The target is a PqqD family protein from Bradyrhizobium, or possibly one domain of it: MALTTTVPQLISQQFDSEVVLANYQNGVYYNLDGSAAQIWLGLKANRTVEEIARALADTTGDDPASIAQAVQAFTDSMLAEGLIAEGTADARLETWAPVLSGAFVTPEFQRFDNLRELLLMDPVHDAGEEGWPLREPHDG

The starting binder is a 116-residue nanobody: EVKLVESGGGLVQPGGSLRLSCAASGSDVTPLLMGWYRQTPGKQRDLVADILYDGDTRYGDSVKGRFTISRDNTKNTVYLQMNSLKPEDTAVYYCYGKDLIRNRYWGQGTQVTVSS

Structure prediction before any mutation:
């Protein structure tokens, strides 16, 4: 079964070791961290559930059978929520490996229904010093 | 990193029209809120218009009914149609965007001058 992370009305953005997804058809966003983020990124890299589970077991040293069951269950929950779909697979990345710190944790996603509020609550003048680009060259 | 590129500014006579464009480019990031602010020397920046991912729009009071904001999500581009321009619309117009993790992006600004 070919899975895709390219879902209509769904966008994603990675931040550090986390992935944030937004479904702007219904105004819901999701946070994935740890193993959940890595499973998502593996699917985006066109790895199979089996490949992802194996890589996670190799990375963490935890029980492969338990990890395979958890990865499959999490994949099923993402399908049910519409975060991934059956369809044309994403482009396969030449290299991919999970990046985890610590032991394997059962993957879950956090769901929030306030995307509009999140985007509209920061008026420009109320941002103060943060209302303009704050990043400066540090090596300057 | 997202880069915002404005175009369409210039000199126009009172009563005229201009259309500003702002394209978001860079990494695979789609700003969910995009819009325009303007600033005249010595004053704070004012919201001109913004448009949310679902098409909802907001307008500043002084431009409502004269300006129309729209976006093309397939091109990550926002447009500002400015009609019935007045000398008080003279300002630097800044494109603005906010992405899913609340990073804020500003364009470098484009000058709009309404003068005889």
């Amino acid at each position: 079964m070919a899975l895709t992370t390219t879902v209509p009305q769904l966008i994603s953005q990675q931040f550090d070791s986390e992935v944030v997804l937004a479904n702007y058809q219904n105004g819901v966003y999701y946070n994935l961290d740890g193993s959940a983020a890595q499973i998502w990124l593996g699917l985006k890299a066109n790895r199979t559930v089996e490949e992802i589970a194996r890589a996670l077991a190799d990375t963490t040293g935890d029980d492969p059978a338990s990890i395979a069951q958890a990865v499959q269950a999490f994949t099923d929950s993402m399908l049910a929520e519409g975060l991934i779909a059956e369809g044309t697979a994403d482009a396969r990345l030449e290299t991919w490996a999970p990046v985890l710190s610590g032991a394997f944790v059962t993957p879950e996603f956090q769901r929030f229904d306030n995307l509009r509020e999140l985007l509209l609550m920061d008026p420009v003048h109320d941002a103060g010093e943060e209302g303009w680009p704050l990043r400066e060259p540090h090596d300057g | 990193e997202v880069k915002l590129v404005e175009s369409g500014g210039g000199l126009v006579q009172p009563g005229g029209s201009l259309r500003l464009s702002c394209a978001a480019s860079g990494s695979d990031v789609t700003p969910l809120l995009m819009g325009w602010y303007r600033q005249t020397p010595g004053k704070q920046r004012d919201l001109v218009a913004d448009i949310l991912y679902d098409g909802d729009t907001r307008y500043g009071d002084s431009v409502k009914g004269r300006f129309t904001i729209s976006r093309d999500n397939t091109k990550n581009t926002v447009y500002l149609q400015m009609n019935s321009l007045k000398p008080e619309d003279t300002a630097v117009y800044y494109c603005y965007g906010k992405d899913l993790i609340r990073n804020r992006y500003w364009g470098q600004g484009t000058q709009v001058t309404v003068s005889s």

The site spans the target's strands (Ile11, Gln13, Phe15, Val20, Ala22), a helical stretch (Leu115, Arg116, Leu118, Leu119, Leu120) and loops around Tyr24 and Pro123. Numbering is sequential along each chain, without an antibody scheme. All structures and binding effects here come from a computer model, not from measurement. Each round alters the best design so far, called the reference.

What happens when the binder takes Leu52→Arg in CDR2 and Leu100→Ile in CDR3? The pair is predicted to impair binding severely, and no reliable pose emerges. Leu52 lies against the target's Arg116, Leu119 and Leu120, and Leu100 against its Gln13, Val20, Leu21 and Ala22. A positive charge beside Arg116 could be costly, as could isoleucine's different branching, but their effects cannot be separated.

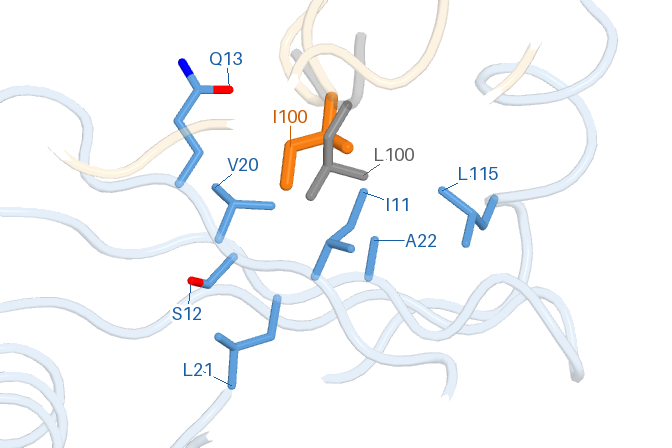
Leu100→Ile near the target's Gln13, Val20 and Ala22, with the old side chain gray, the new one orange and target residues blue. Dashes in these pictures mark polar contacts in a single prediction; some don't hold up in repeat predictions, and the text doesn't count them.

How about Asp56→Gly in CDR2 with Asp99→Glu in CDR3? By the model, this design is less likely to bind, and its placement is uncertain. Asp56 forms a salt bridge with the target's Arg116, which glycine cannot do. Asp99 hydrogen-bonds to the target's Gln13, and the longer glutamate may overshoot. Either could account for the decline.

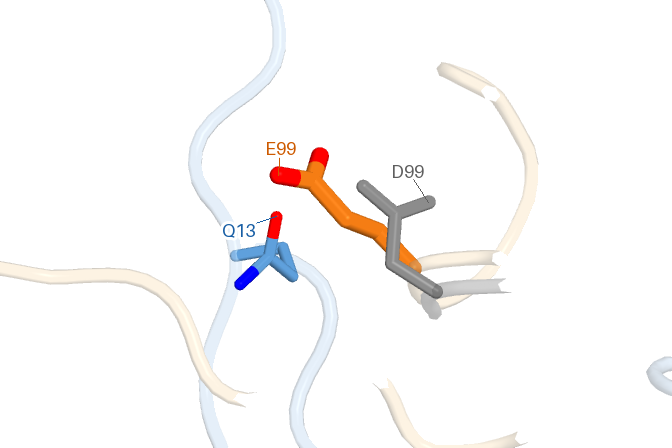
Asp99→Glu beside the target's Gln13.

What does Ile101→Ser do in CDR3? It is predicted to impair binding. Isoleucine touches the target's Gln13, Phe15 and Val20, while serine keeps Gln13 and Phe15 but loses Val20. The binder's Leu32 picks up the target's Tyr24, evidently without making up the difference. A small polar side chain probably covers this greasy patch poorly.

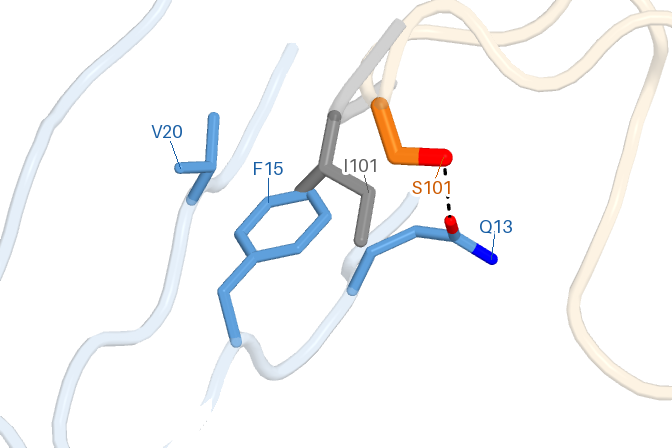
Ile101→Ser with the target's Gln13, Phe15 and Val20.

And Ile101→Tyr, together with Tyr53→Val in CDR2? The model makes this variant much less likely to bind and cannot place it with confidence. Valine is probably too short for Tyr53's reach to the target's Tyr24, Leu115 and Leu119, while a ring at 101 may crowd the target's Phe15 and Val20. Neither explanation is tested alone. The starting design remains the reference.

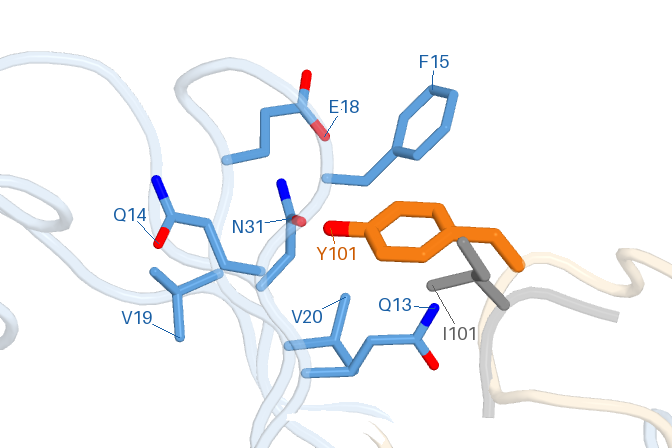
Ile101→Tyr among target residues including Gln13, Phe15 and Val20.

What comes of Leu32→Pro in CDR1 with Tyr53→Met? Predicted binding improves, and this becomes the reference. Proline keeps leucine's contacts with the target's Ile11 and Leu119. Methionine holds on to the target's Tyr24 but trades Leu115 and Leu119 for Ile11. The pose shifts, taking the binder's Leu100 off Leu21 and its Ile101 off Val20. A stiffer CDR1 and a flexible nonpolar chain at 53 may fit better together, though the credit belongs to the pair.

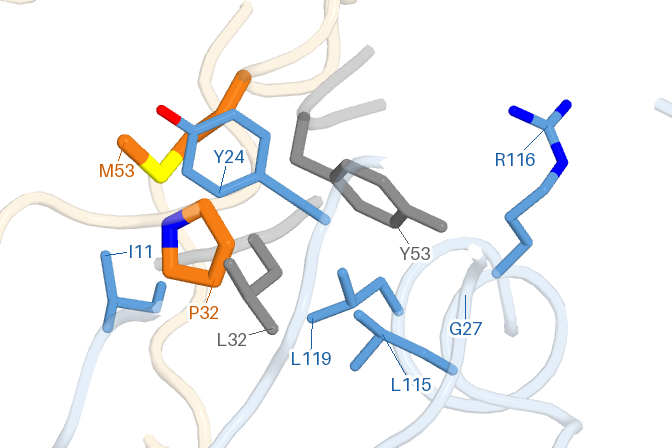
Leu32→Pro and Tyr53→Met near the target's Ile11, Tyr24, Leu115 and Leu119.

How does the binder fare with Leu52→Gly and, in CDR3, Arg102→Thr? It becomes far less likely to bind, by the model. Glycine has no lasting contact where leucine met the target's helix, whereas threonine still touches the target's Leu118, as arginine did. The binder moves, bringing its Arg45 to the target's Trp132 and its Arg104 to Asp126. Lost hydrophobic packing at 52 is the likelier cause, though it is not isolated.

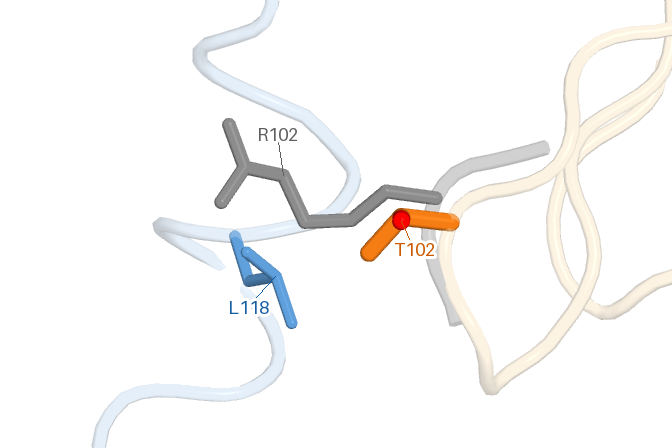
Arg102→Thr beside the target's Leu118, with the old binder laid onto the new pose.

What about Asp54→Asn in CDR2? This substitution is predicted to improve binding and is carried forward. Asp54 began in a salt bridge with the target's Arg116, but in the current reference it only grazes Arg116 and Tyr24. With another shift in pose, asparagine settles against the target's Tyr24 and Gln25. A neutral amide of similar size plausibly suits these uncharged neighbors better than an acid with little left to pair with.

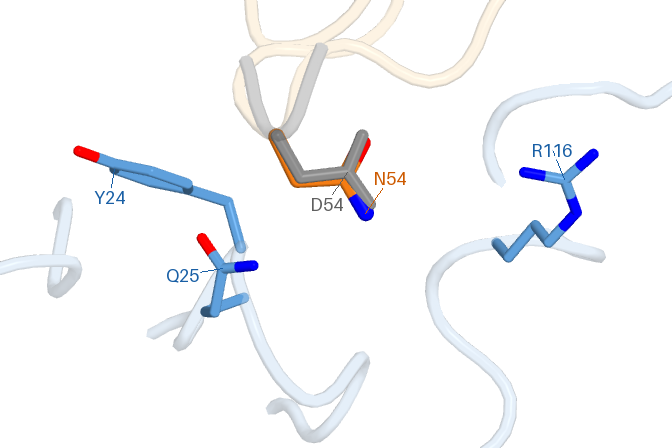
Asp54→Asn with the target's Tyr24, Gln25 and Arg116.

What if Met53→Tyr is combined with Asn54→Ser? A large loss of binding is predicted. Tyrosine recovers its earlier contacts with the target's Leu115 and Leu119 and keeps Tyr24, but gives up Ile11. Serine has no stable hold on the target, where asparagine had Tyr24 and Gln25. In the altered pose, the binder's Pro32 also leaves Ile11. The ring may be pushing the loops out of position, or serine may simply be too short.

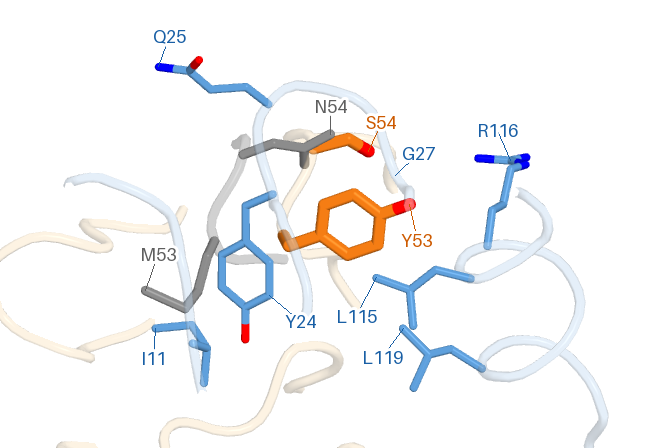
Met53→Tyr and Asn54→Ser near the target's Ile11, Tyr24, Gln25, Leu115 and Leu119.

What is the effect of Pro32→Val, Arg58→Leu and Asp99→Asn, one in each CDR? Together they sharply impair predicted binding and leave no trustworthy pose. In the reference, Pro32 rests on the target's Ile11 and Leu119, Arg58 hydrogen-bonds to the backbone of its Leu120, and Asp99 bonds to its Gln13. Leucine's side chain cannot make Arg58's bond, valine relaxes proline's constraint, and asparagine removes a charge. Any of these might matter.

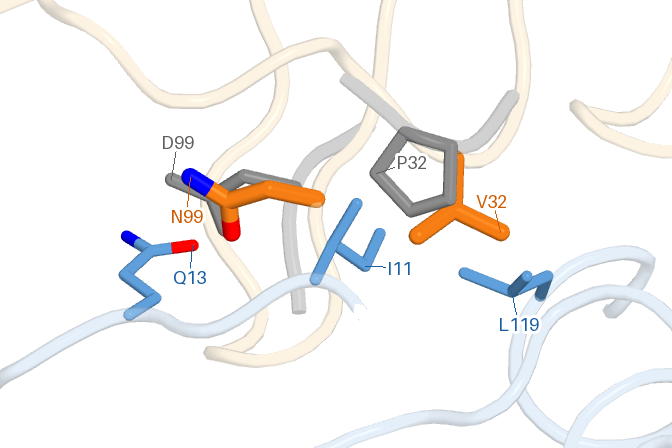
Pro32→Val and Asp99→Asn with the target's Ile11, Gln13 and Leu119, the variant laid onto the earlier design's pose.

What does Met53→Arg do on its own? By the model, the design is much less likely to bind. Arginine touches the same target residues as methionine, Ile11 and Tyr24, so the contacts alone do not explain the drop. One reasonable inference is that a charged group pays to shed its water in this largely nonpolar spot and finds no partner in return.

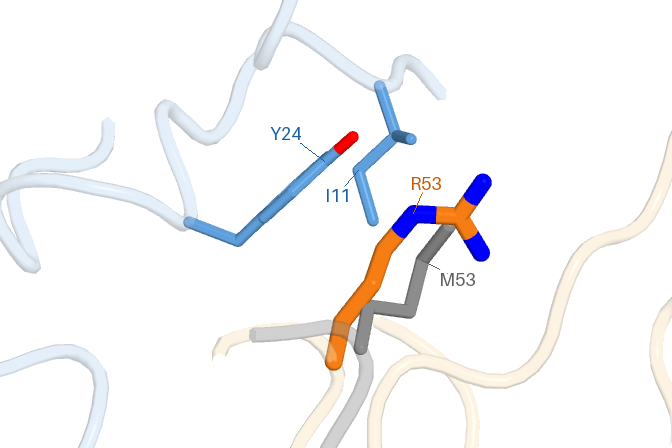
Met53→Arg between the target's Ile11 and Tyr24.

And Pro32→Phe alone? Predicted binding suffers badly. Phenylalanine keeps the target's Ile11 and Leu119 and adds Tyr24 and Leu115, but the pose changes and the binder's Ile101 loses the target's Gln13. The large ring may wedge the partners into a poorer arrangement, or the loop may miss proline's rigidity. Touching more of the target need not mean fitting it better.

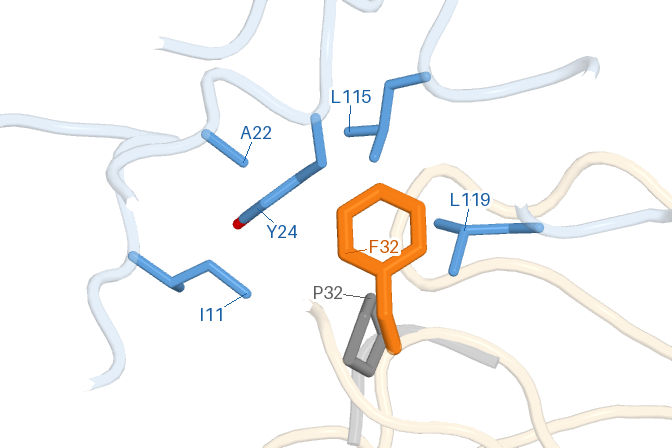
Pro32→Phe among the target's Ile11, Ala22, Tyr24, Leu115 and Leu119.

Where do Asp28→Ser in CDR1 and Met53→Glu lead? The result is far less likely to bind, by the model, which finds no dependable pose. Asp28 has no consistent contact with the target, so suspicion falls on the glutamate replacing methionine against the target's Ile11 and Tyr24. That fits the arginine result, although an indirect effect of Ser28 remains possible.

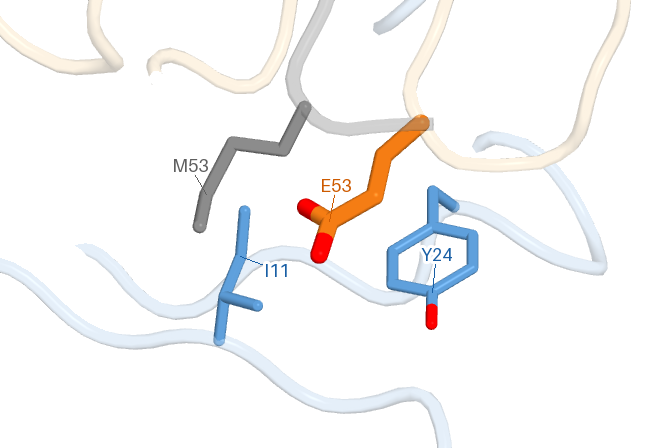
Met53→Glu with the target's Ile11 and Tyr24.

What follows from Asp56→Glu with Arg102→Leu and Arg104→Glu in CDR3? The trio is predicted to improve binding and becomes the reference. Glu56 keeps the salt bridge to the target's Arg116 and now packs against it too. Leu102 retains the target's Leu118, a natural match for a nonpolar chain. Glu104 gives up arginine's salt bridge with the target's Asp126 and rests on Pro123. As the pose adjusts, the binder's Leu100 gains Leu115 and its framework Trp106 gains Pro123. Better packing may outweigh the lost charge pair, but no single substitution can claim the gain.

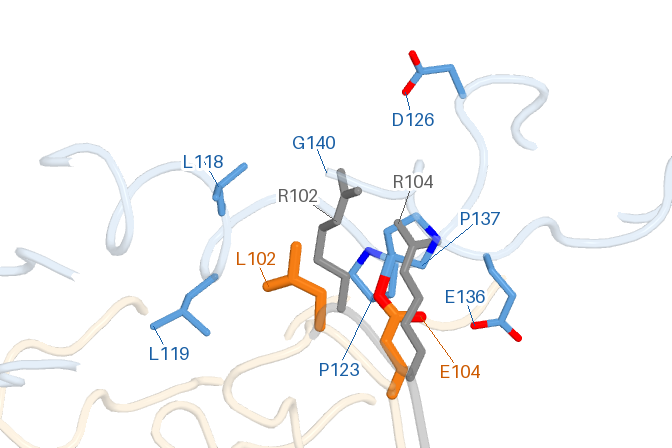
Arg102→Leu and Arg104→Glu near the target's Leu118, Pro123 and Asp126.

What happens if Pro32→Leu, Asn54→Asp and Glu56→Asp restore those starting residues? The model predicts a steep fall in binding. Leu32 still meets the target's Ile11 and Leu119, and Asp56 still pairs with Arg116, but Asp54 only brushes Tyr24, Gln25 and Arg116. The binder shifts, and its Leu33 loses Leu119. Its Leu100 and Ile101 regain Leu21 and Val20, and its Asp46 hydrogen-bonds to the target's His125, apparently without compensating. The weaker hold at 54 agrees with the earlier single substitution there, though all three changes may contribute.

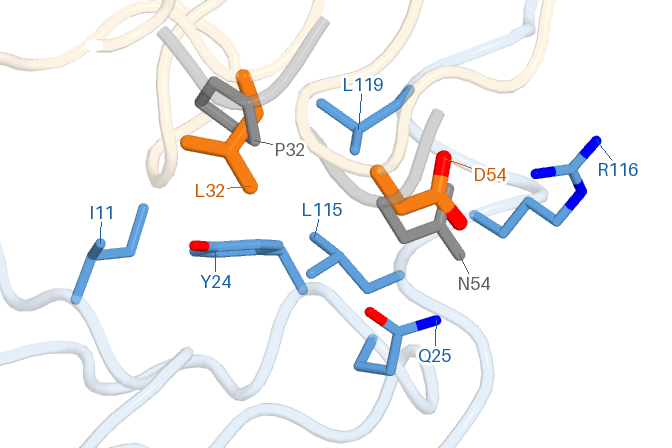
Pro32→Leu and Asn54→Asp near the target's Ile11, Tyr24, Gln25, Arg116 and Leu119.

How do Met53→Trp and Asn54→Thr perform? They are predicted to impair binding greatly. Tryptophan packs against the target's Tyr24, Leu115 and Leu119 and hydrogen-bonds to the Tyr24 backbone, but leaves Ile11. Threonine fails to keep asparagine's contacts with Tyr24 and Gln25. The pose moves, and the binder's Leu102 picks up Leu119. As with tyrosine and serine, an aromatic at 53 accompanies a disengaged 54, and either could be responsible.

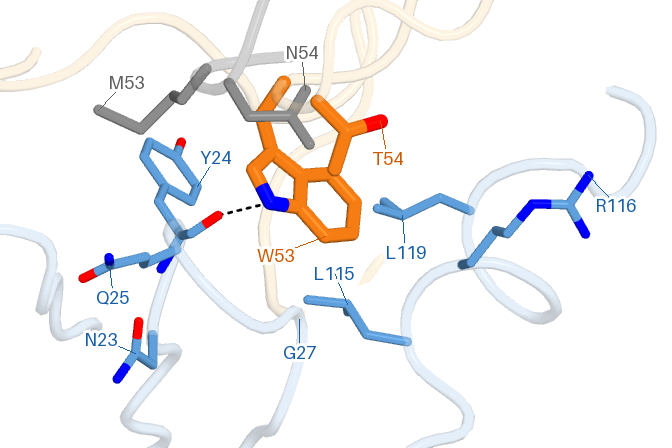
Met53→Trp and Asn54→Thr near the target's Tyr24, Gln25, Leu115 and Leu119.

The best design overall carries Leu32→Pro, Tyr53→Met, Asp54→Asn, Asp56→Glu, Arg102→Leu and Arg104→Glu. The model is confident in its interface and finds it far more likely to bind than the start. Its sequence is: EVKLVESGGGLVQPGGSLRLSCAASGSDVTPPLMGWYRQTPGKQRDLVADILMNGETRYGDSVKGRFTISRDNTKNTVYLQMNSLKPEDTAVYYCYGKDLILNEYWGQGTQVTVSS

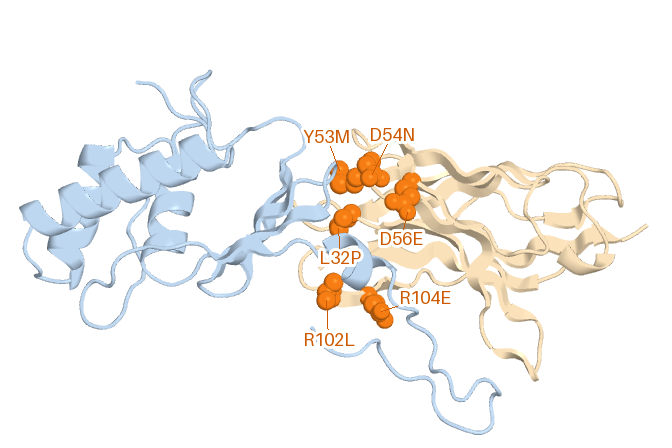
The final complex, with the target pale blue, the binder pale orange and side chains that differ from the start as orange spheres.

For this target, the predictions favor closely fitted nonpolar side chains with a few polar anchors. On the binder, that means compact Pro32 against the target's Ile11 and Leu119, flexible Met53 against Ile11 and Tyr24, and Leu52 and Leu102 on the helical leucines. The binder's Leu100 and Ile101 cover the strands, with Ile101 on Phe15, while its Tyr37, Tyr96, Glu104 and Trp106 gather around the target's Pro123.

The favored polar residues are a neutral amide at binder position 54, facing the target's Tyr24 and Gln25, and an acid at 56, facing Arg116. The binder's Asp99 bonds to Gln13, and its Arg58 and Lys98 to the backbone around Leu119 and Leu120, though none is tested alone.

The clearest things to avoid, by the model, are phenylalanine at binder position 32, arginine at 53, aspartate in place of Asn54 and serine at 101. With less certainty, since they come in combinations, the predictions also disfavor glutamate or aromatics in place of Met53, serine or threonine at 54, and arginine or glycine at 52.